# Design review: a minibinder for a peptidase MA-like protein

The target is a peptidase MA-like domain-containing protein from Betaproteobacteria.

Target sequence: MIYATRPFGEPKAKPVLVYFSRPDGFGPFKLNAFGSTQFIGPRTCVMIGPAGQSIDVVAHELMHAEIHERAGFWSRFVKIPTWFDEGLAMQVDFRPKYLLAAEDAHGLDEVRHLTSFSSFFSGGEQVIISHYAKARVLVANWVERVGKASVYQQLHQLRDGQSFAEAIE

Starting binder sequence: GVPFHDFVVPDPKDPKKKVVVRQPVLPDNPEDPKEADDYEEALLEAIKKLGGLDAFTAAFAGEPGFTPPAPDEKAAVEAMLDKLDKR

Folding the sequences together gives this model.
Amino acid sequence: MIYATRPFGEPKAKPVLVYFSRPDGFGPFKLNAFGSTQFIGPRTCVMIGPAGQSIDVVAHELMHAEIHERAGFWSRFVKIPTWFDEGLAMQVDFRPKYLLAAEDAHGLDEVRHLTSFSSFFSGGEQVIISHYAKARVLVANWVERVGKASVYQQLHQLRDGQSFAEAIE
Amino acid sequence: GVPFHDFVVPDPKDPKKKVVVRQPVLPDNPEDPKEADDYEEALLEAIKKLGGLDAFTAAFAGEPGFTPPAPDEKAAVEAMLDKLDKR
């Protein structure tokens, strides 16, 4: 199956891409076995571990870098809630454990309260999987509403003095 | 603790000189969610240590992809810095 890795147009971000074979720390970075996007001021570094060498994980991390590129460092720091950041990255990540069955698609609005990084990533593995899955659906609904071709333009509008609510309706 | 990365940037007091500025590193899926809270504080402390938001902005003006904060972003960061000082 061929995944769409450019659902919103040509990527603009050019993160430093690092592959590593061990899950141990690497210099000043804390790493996991899958992958992470490290935000270092205006720079991004995508790190892919031995368990993360899949299209889903790589695309997920590259989307974080693209969000950073389009919204900019300051808007990402002060305006973008974590649920939206992760939910948008999930638009290109199709790992089965994050795909909600229709009968489980409830309580979606509660995810909108997970604005901080610590709130989104709390509650243990199964709760975090649920956060990802619900955020994925919420952002997919937003993408459908604004159109795929407009997604990056909407992120850029955060730089123009708009709140998250004003720019991302 | 929070991992850091060192930047070599122009000294805001003397642009002909270089200064090392440590910035915290935020992974997008940390093992401990407390690290994200520590990141925010560490970034605000780095801004403060360099001399405030204007000094921080000037020091990183030469970094590719860096832009100054918009007025509302600046106001938000200043409010966060004020909260940190009052803790």

Every structure and binding outcome described here is computed, not measured.

1. Per the model, D28Y probably boosts affinity for the target. The binder's loop residue Asp28 hydrogen-bonds to target Thr37 and His64, but lies close to the like-charged Glu61 and Glu86. Tyr28 keeps only a backbone hydrogen bond, to target Gln38, and the pose shifts, moving binder Phe7 from target Ile40 and Arg43 to Val18 and Cys45. Relief of charge repulsion may explain the gain. This variant becomes the reference.

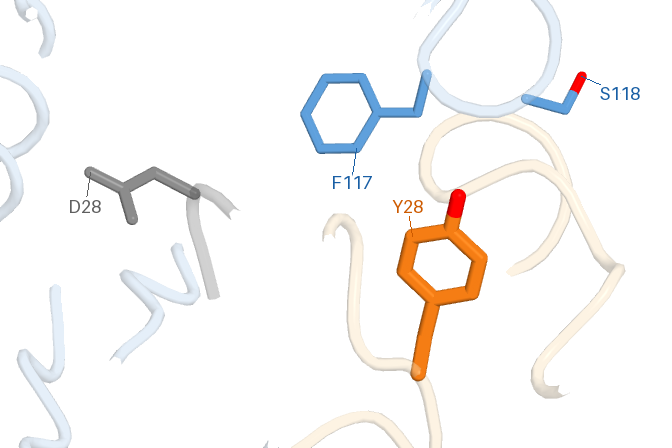
D28Y near target Phe117 and Ser118, with the old side chain gray, the new one orange and target residues blue. These views use one predicted model apiece and draw its polar contacts as dashes; the text follows the consensus of the predictions, so the two can differ.

2. For V25A/E31F/E73K, the predicted effect on binding is strongly unfavorable. In the reference, binder Val25 rests on target Phe29 and Met47, Glu31 hydrogen-bonds to target Asn32, and Glu73, in the third helix, hydrogen-bonds to target Ser75. The variant has no reliable pose, so blame cannot be divided among the edits.

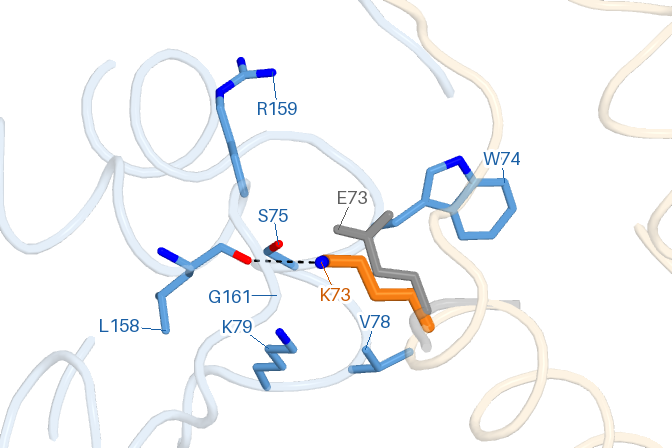
E73K with target Trp74, Ser75, Val78 and Lys79.

3. The modeled grip of the P27G variant loosens sharply. Binder loop residue Pro27 only grazes target Lys30, and Gly27 only grazes Phe117. The pose shifts, however, and binder Phe7 leaves target Val18 and Cys45. Proline's rigid ring may be holding the loop in the shape this pose needs.

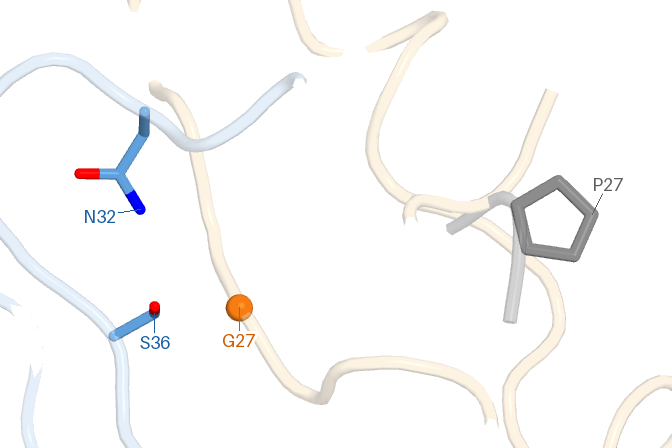
P27G near target Asn32 and Ser36.

4. P24Q/E31K/E73A probably lowers affinity, according to the model. Binder Lys31 turns a repulsion into a salt bridge with target Glu61. But Gln24, in the second strand, loses the proline's packing against target Ile40 and Arg43, and Ala73 gives up the hydrogen bonds to target Ser75. These losses may outweigh the new charge pair.

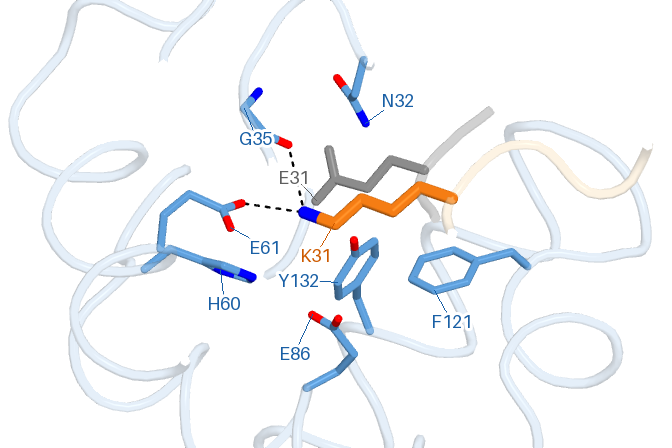
E31K with target Asn32, Glu61, Glu86 and Phe121.

5. The computed call on E31P is unfavorable for binding. Binder loop residue Glu31 sits near target Glu61 and Glu86, but also hydrogen-bonds to Asn32 and lies against Phe121. Pro31 trades all this for contact with target Lys30, and the pose shifts, taking binder Phe7 off Val18 and Cys45. Removing a repelled charge seems insufficient here.

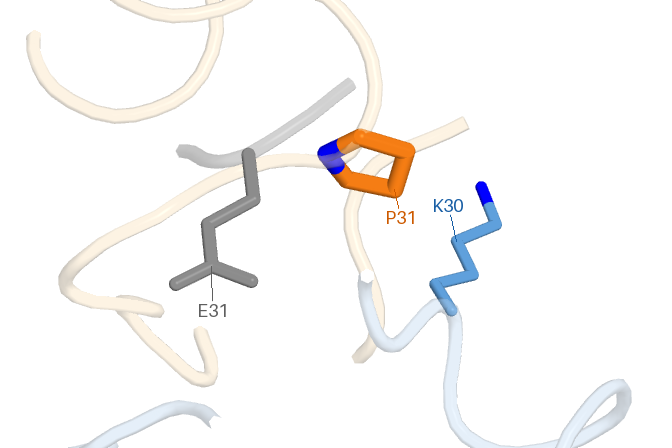
E31P beside target Lys30.

6. With P33R, the predicted hold on the target is much weaker. Pro33, in the binder's first helix, lies against target Phe121, whereas Arg33 meets Ser122 and finds no salt bridge. Binder Leu26 and Tyr39 also lose hydrogen bonds to target Gln38 and Phe39, respectively. A compact nonpolar ring probably suits this aromatic surface better than a long, charged chain.

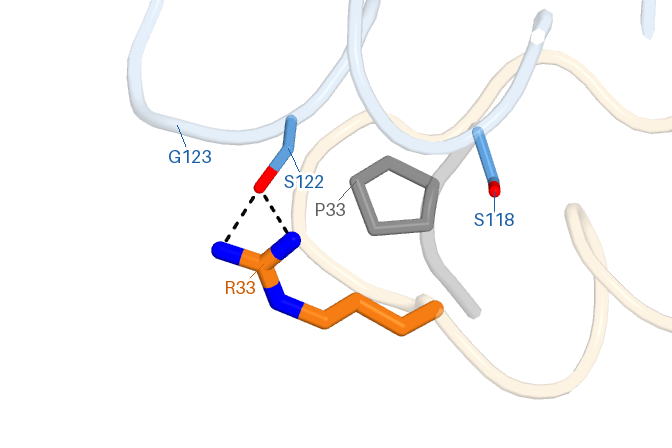
P33R near target Ser118, Ser122 and Gly123.

7. Per the model, Q23S/F60Y/P69L probably lowers affinity greatly. Each original binder residue makes a packing contact: Gln23 with target Cys45, Phe60 with Pro42 and Pro69 with Trp74. The variant cannot be placed with confidence, so the contacts do not show which edit matters.

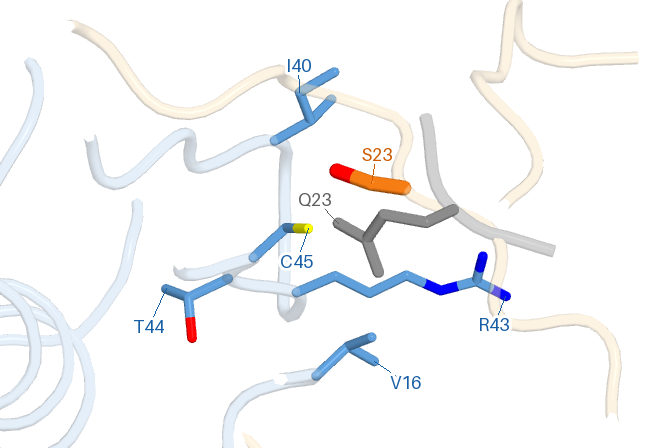
Q23S with target Val16, Ile40, Arg43 and Cys45.

8. The prediction for F7N is strongly unfavorable for binding. Phe7, on the binder's first strand, fills a hydrophobic patch formed by target Val18, Phe29 and Cys45. With Asn7, no dependable pose emerges. A small polar amide is probably a poor substitute for the ring on this surface.

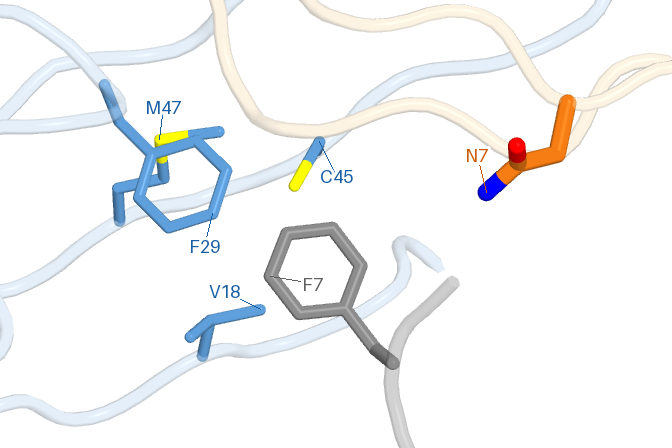
F7N with target Val18, Phe29, Cys45 and Met47.

9. The F7Y/E35Y/E73S variant is expected to grip far more loosely. The edits add a hydroxyl to the binder's ring at that same hydrophobic patch, replace the first-helix glutamate lying against target Lys30, and shorten the side chain that reaches target Ser75. Any of them could contribute, and the pose is too uncertain to separate them.

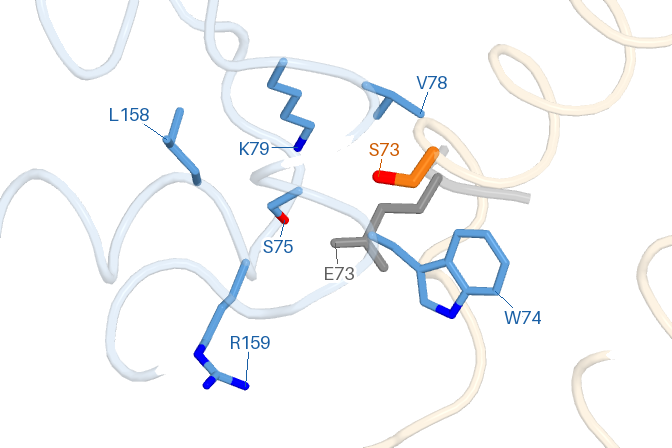
E73S with target Trp74, Ser75, Val78 and Lys79.

10. The model suggests that Q23L/Y28S/E31P raises affinity. Binder Ser28 exchanges the tyrosine's backbone bond to target Gln38 for backbone pairing with Thr37, contact with His64 and a hydrogen bond to Glu61. Leu23 leaves target Cys45 and just brushes Gly41, while Pro31 again meets Lys30. The pose shifts, returning binder His5 and Phe7 to target Ile40, with His5 also hydrogen-bonding to Arg43. A small, neutral hydroxyl plausibly suits the acidic site, but Ser28 is not tested alone. All these edits enter the reference, including E31P, which fared worse by itself.

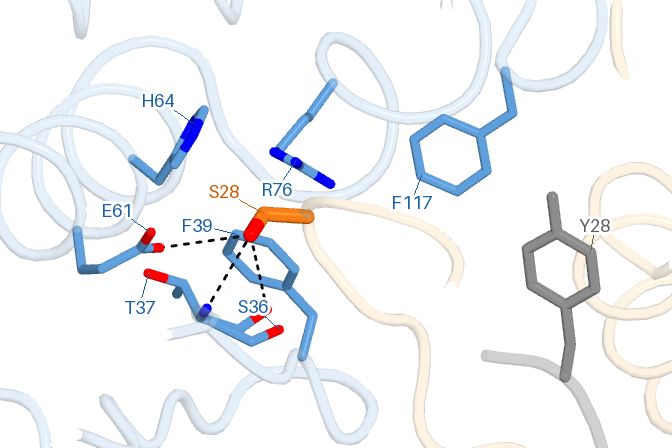
Y28S with target Thr37, Phe39, Glu61 and His64.

11. For F66M/E73F/A76V, the binding prediction is unfavorable. The binder's loop residue Met66 adds target Gly41 and Phe73 to the existing Pro42 contact, and Val76 touches target Val78 as alanine did. Binder Phe73 still packs, but loses the glutamate's hydrogen bonds to target Ser75 and its salt bridge, in this reference, with Lys79. The added packing apparently fails to compensate.

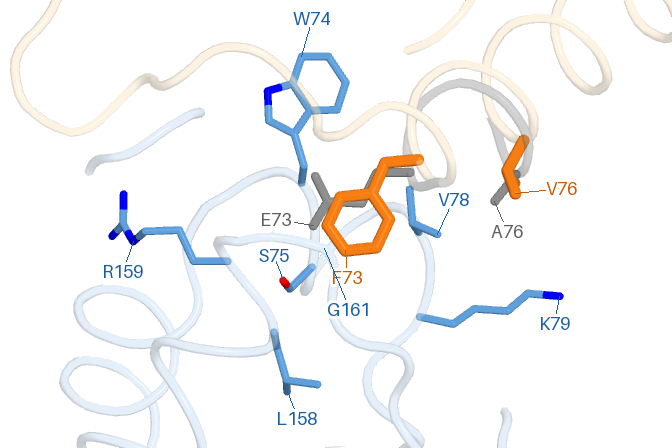
E73F and A76V with target Trp74, Ser75, Val78 and Lys79.

12. The computed grip of the I47A variant loosens. Ile47, in the binder's first helix, presses against target Trp74, while Ala47 has no steady contact with the target. Binder Thr67 also swaps its hydrogen bond to Trp74 for one to target Phe73. The large indole ring probably needs a bulky hydrophobic neighbor here.

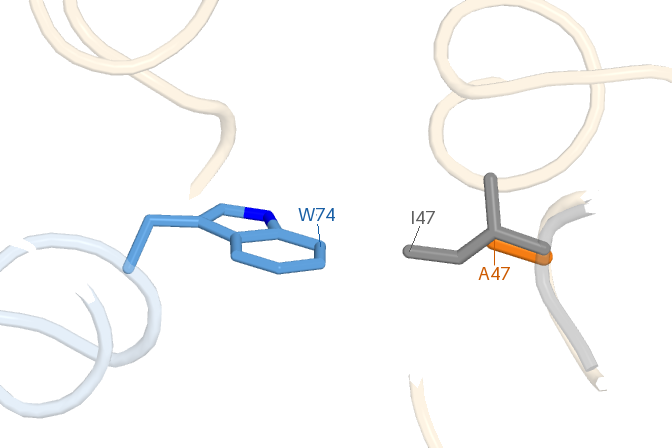
I47A beside target Trp74.

13. Per the model, E73F alone probably causes a large drop in affinity. The binder's new ring lies against target Trp74, Ser75, Val78 and Lys79, but cannot reproduce the carboxylate's hydrogen bonds or salt bridge. Those polar links appear to matter, consistent with the losses in trials that include lysine, alanine or serine here. The milder drop in trial 11 suggests that its other edits offset some damage.

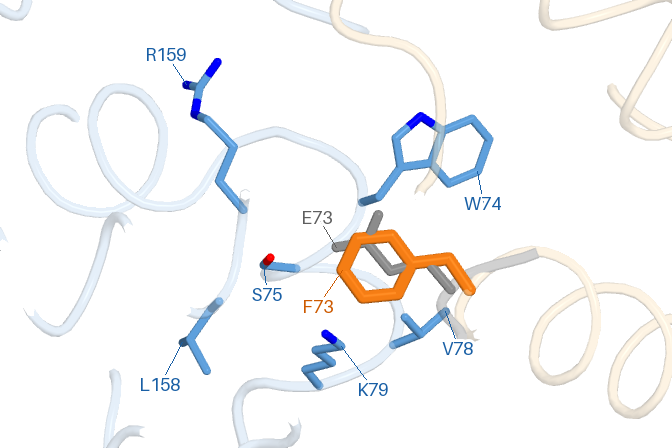
E73F with target Trp74, Ser75, Val78 and Lys79.

14. The modeled verdict on D72A is unfavorable for binding. Asp72, in the binder's third helix, forms a salt bridge with target Lys79 and touches Gly161. Ala72 does neither, and neighboring Glu73 loses its hydrogen bond to the target's Ser75 backbone. The aspartate may both pair with the lysine and help position its neighbor.

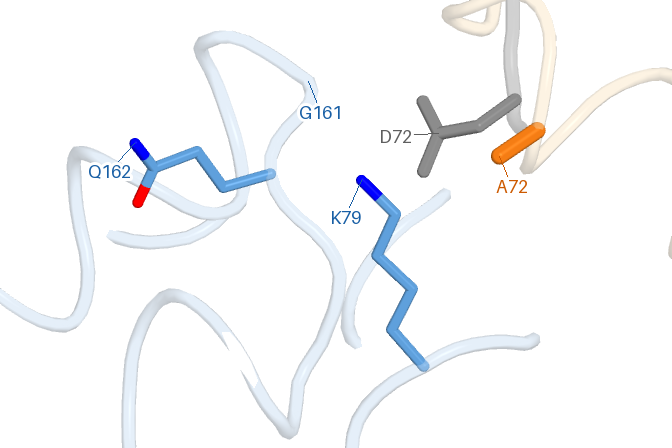
D72A with target Lys79, Gly161 and Gln162.

15. The predicted grip of the G1S variant neither tightens nor loosens appreciably. The binder's N-terminal glycine has no lasting target contact, and Ser1 merely skims target Lys30, probably too lightly to matter. The reference is unchanged.

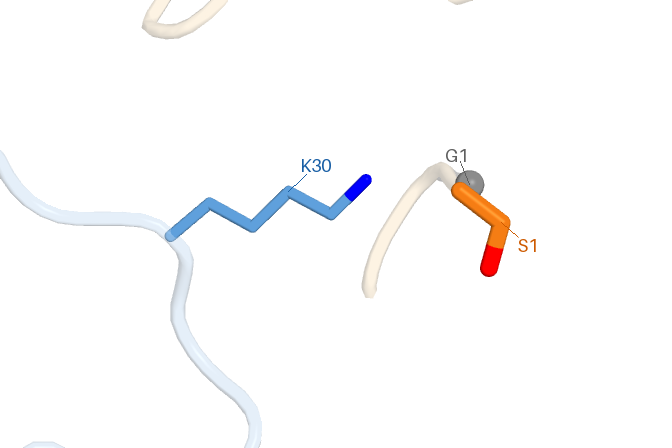
G1S near target Lys30.

16. By the model's estimate, A70V leaves affinity about the same. Binder loop residue Ala70 lightly touches target Arg159 and Gly161, and Val70 settles against Gly161. Binder Leu26 also gains contact with target Phe39 and Phe117, yet the extra packing brings no clear benefit. The edit is not kept.

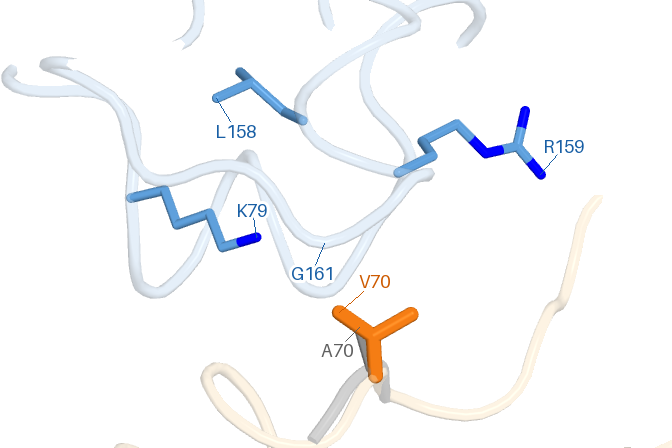
A70V with target Lys79, Leu158, Arg159 and Gly161.

17. For P27G on the current reference, the predicted effect on binding is favorable. Proline and glycine both only brush the target's Thr37 to Phe39 strand and Phe117. Elsewhere, binder Leu26 gains packing on target Phe117, Ser28 on Phe39 and Tyr39 on Phe77, while Ala36 leaves Ser118. Flexibility may let the loop settle now that it contains Ser28 and Pro31, whereas in trial 3 the same edit disturbed a different pose. The edit is kept.

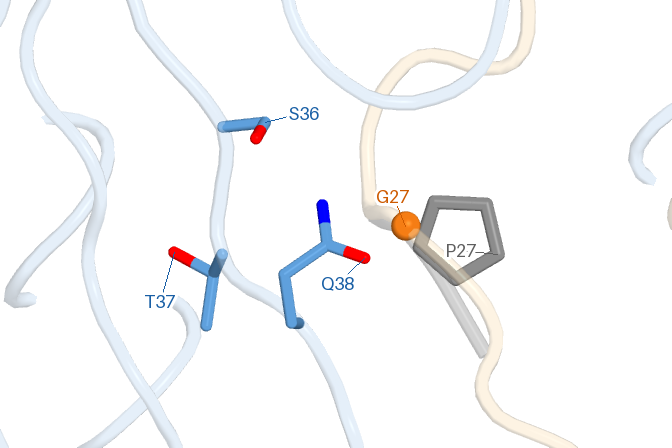
P27G with target Ser36, Thr37 and Gln38.

The best design is the trial 17 variant, Q23L/P27G/D28S/E31P relative to the start. It is predicted to bind far better than the starting binder, with a confidently modeled interface.

Final binder sequence: GVPFHDFVVPDPKDPKKKVVVRLPVLGSNPPDPKEADDYEEALLEAIKKLGGLDAFTAAFAGEPGFTPPAPDEKAAVEAMLDKLDKR

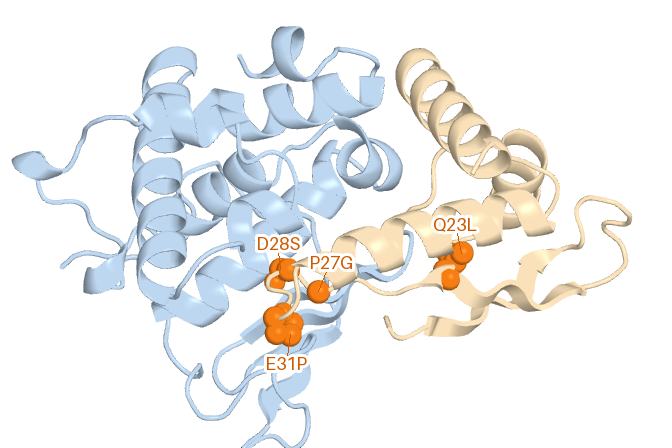
The final complex, with the target pale blue, the binder pale orange and side chains that differ from the start as orange spheres.

Against this target, the predictions favor a broad hydrophobic face over Trp74 and Phe77. Binder Ile47, Leu53, Phe56, Phe66, Pro69 and Val77 surround the tryptophan, while Tyr39, Leu43, Leu44 and Met80 cover the phenylalanine. Of these, only Ile47 is tested alone, and it appears to need its bulk. Nearby, acidic binder residues at 72 and 73 are favored for target Lys79 and Ser75.

Along the target's Thr37 to Phe39 strand, the favored loop pairs through the backbones of Leu26 and Ser28, with a small, neutral hydroxyl at 28 facing target Glu61. Glycine at 27 and proline at 31 are favored only in the context of the other edits. Binder Phe7, now against target Ile40, and Pro33, against Phe121, are best kept nonpolar, though both are tested only in an earlier pose.

The predictions argue against an acid at binder position 28, a small polar residue at 7, arginine at 33, trimming Ile47, and removing either acid that faces target Lys79.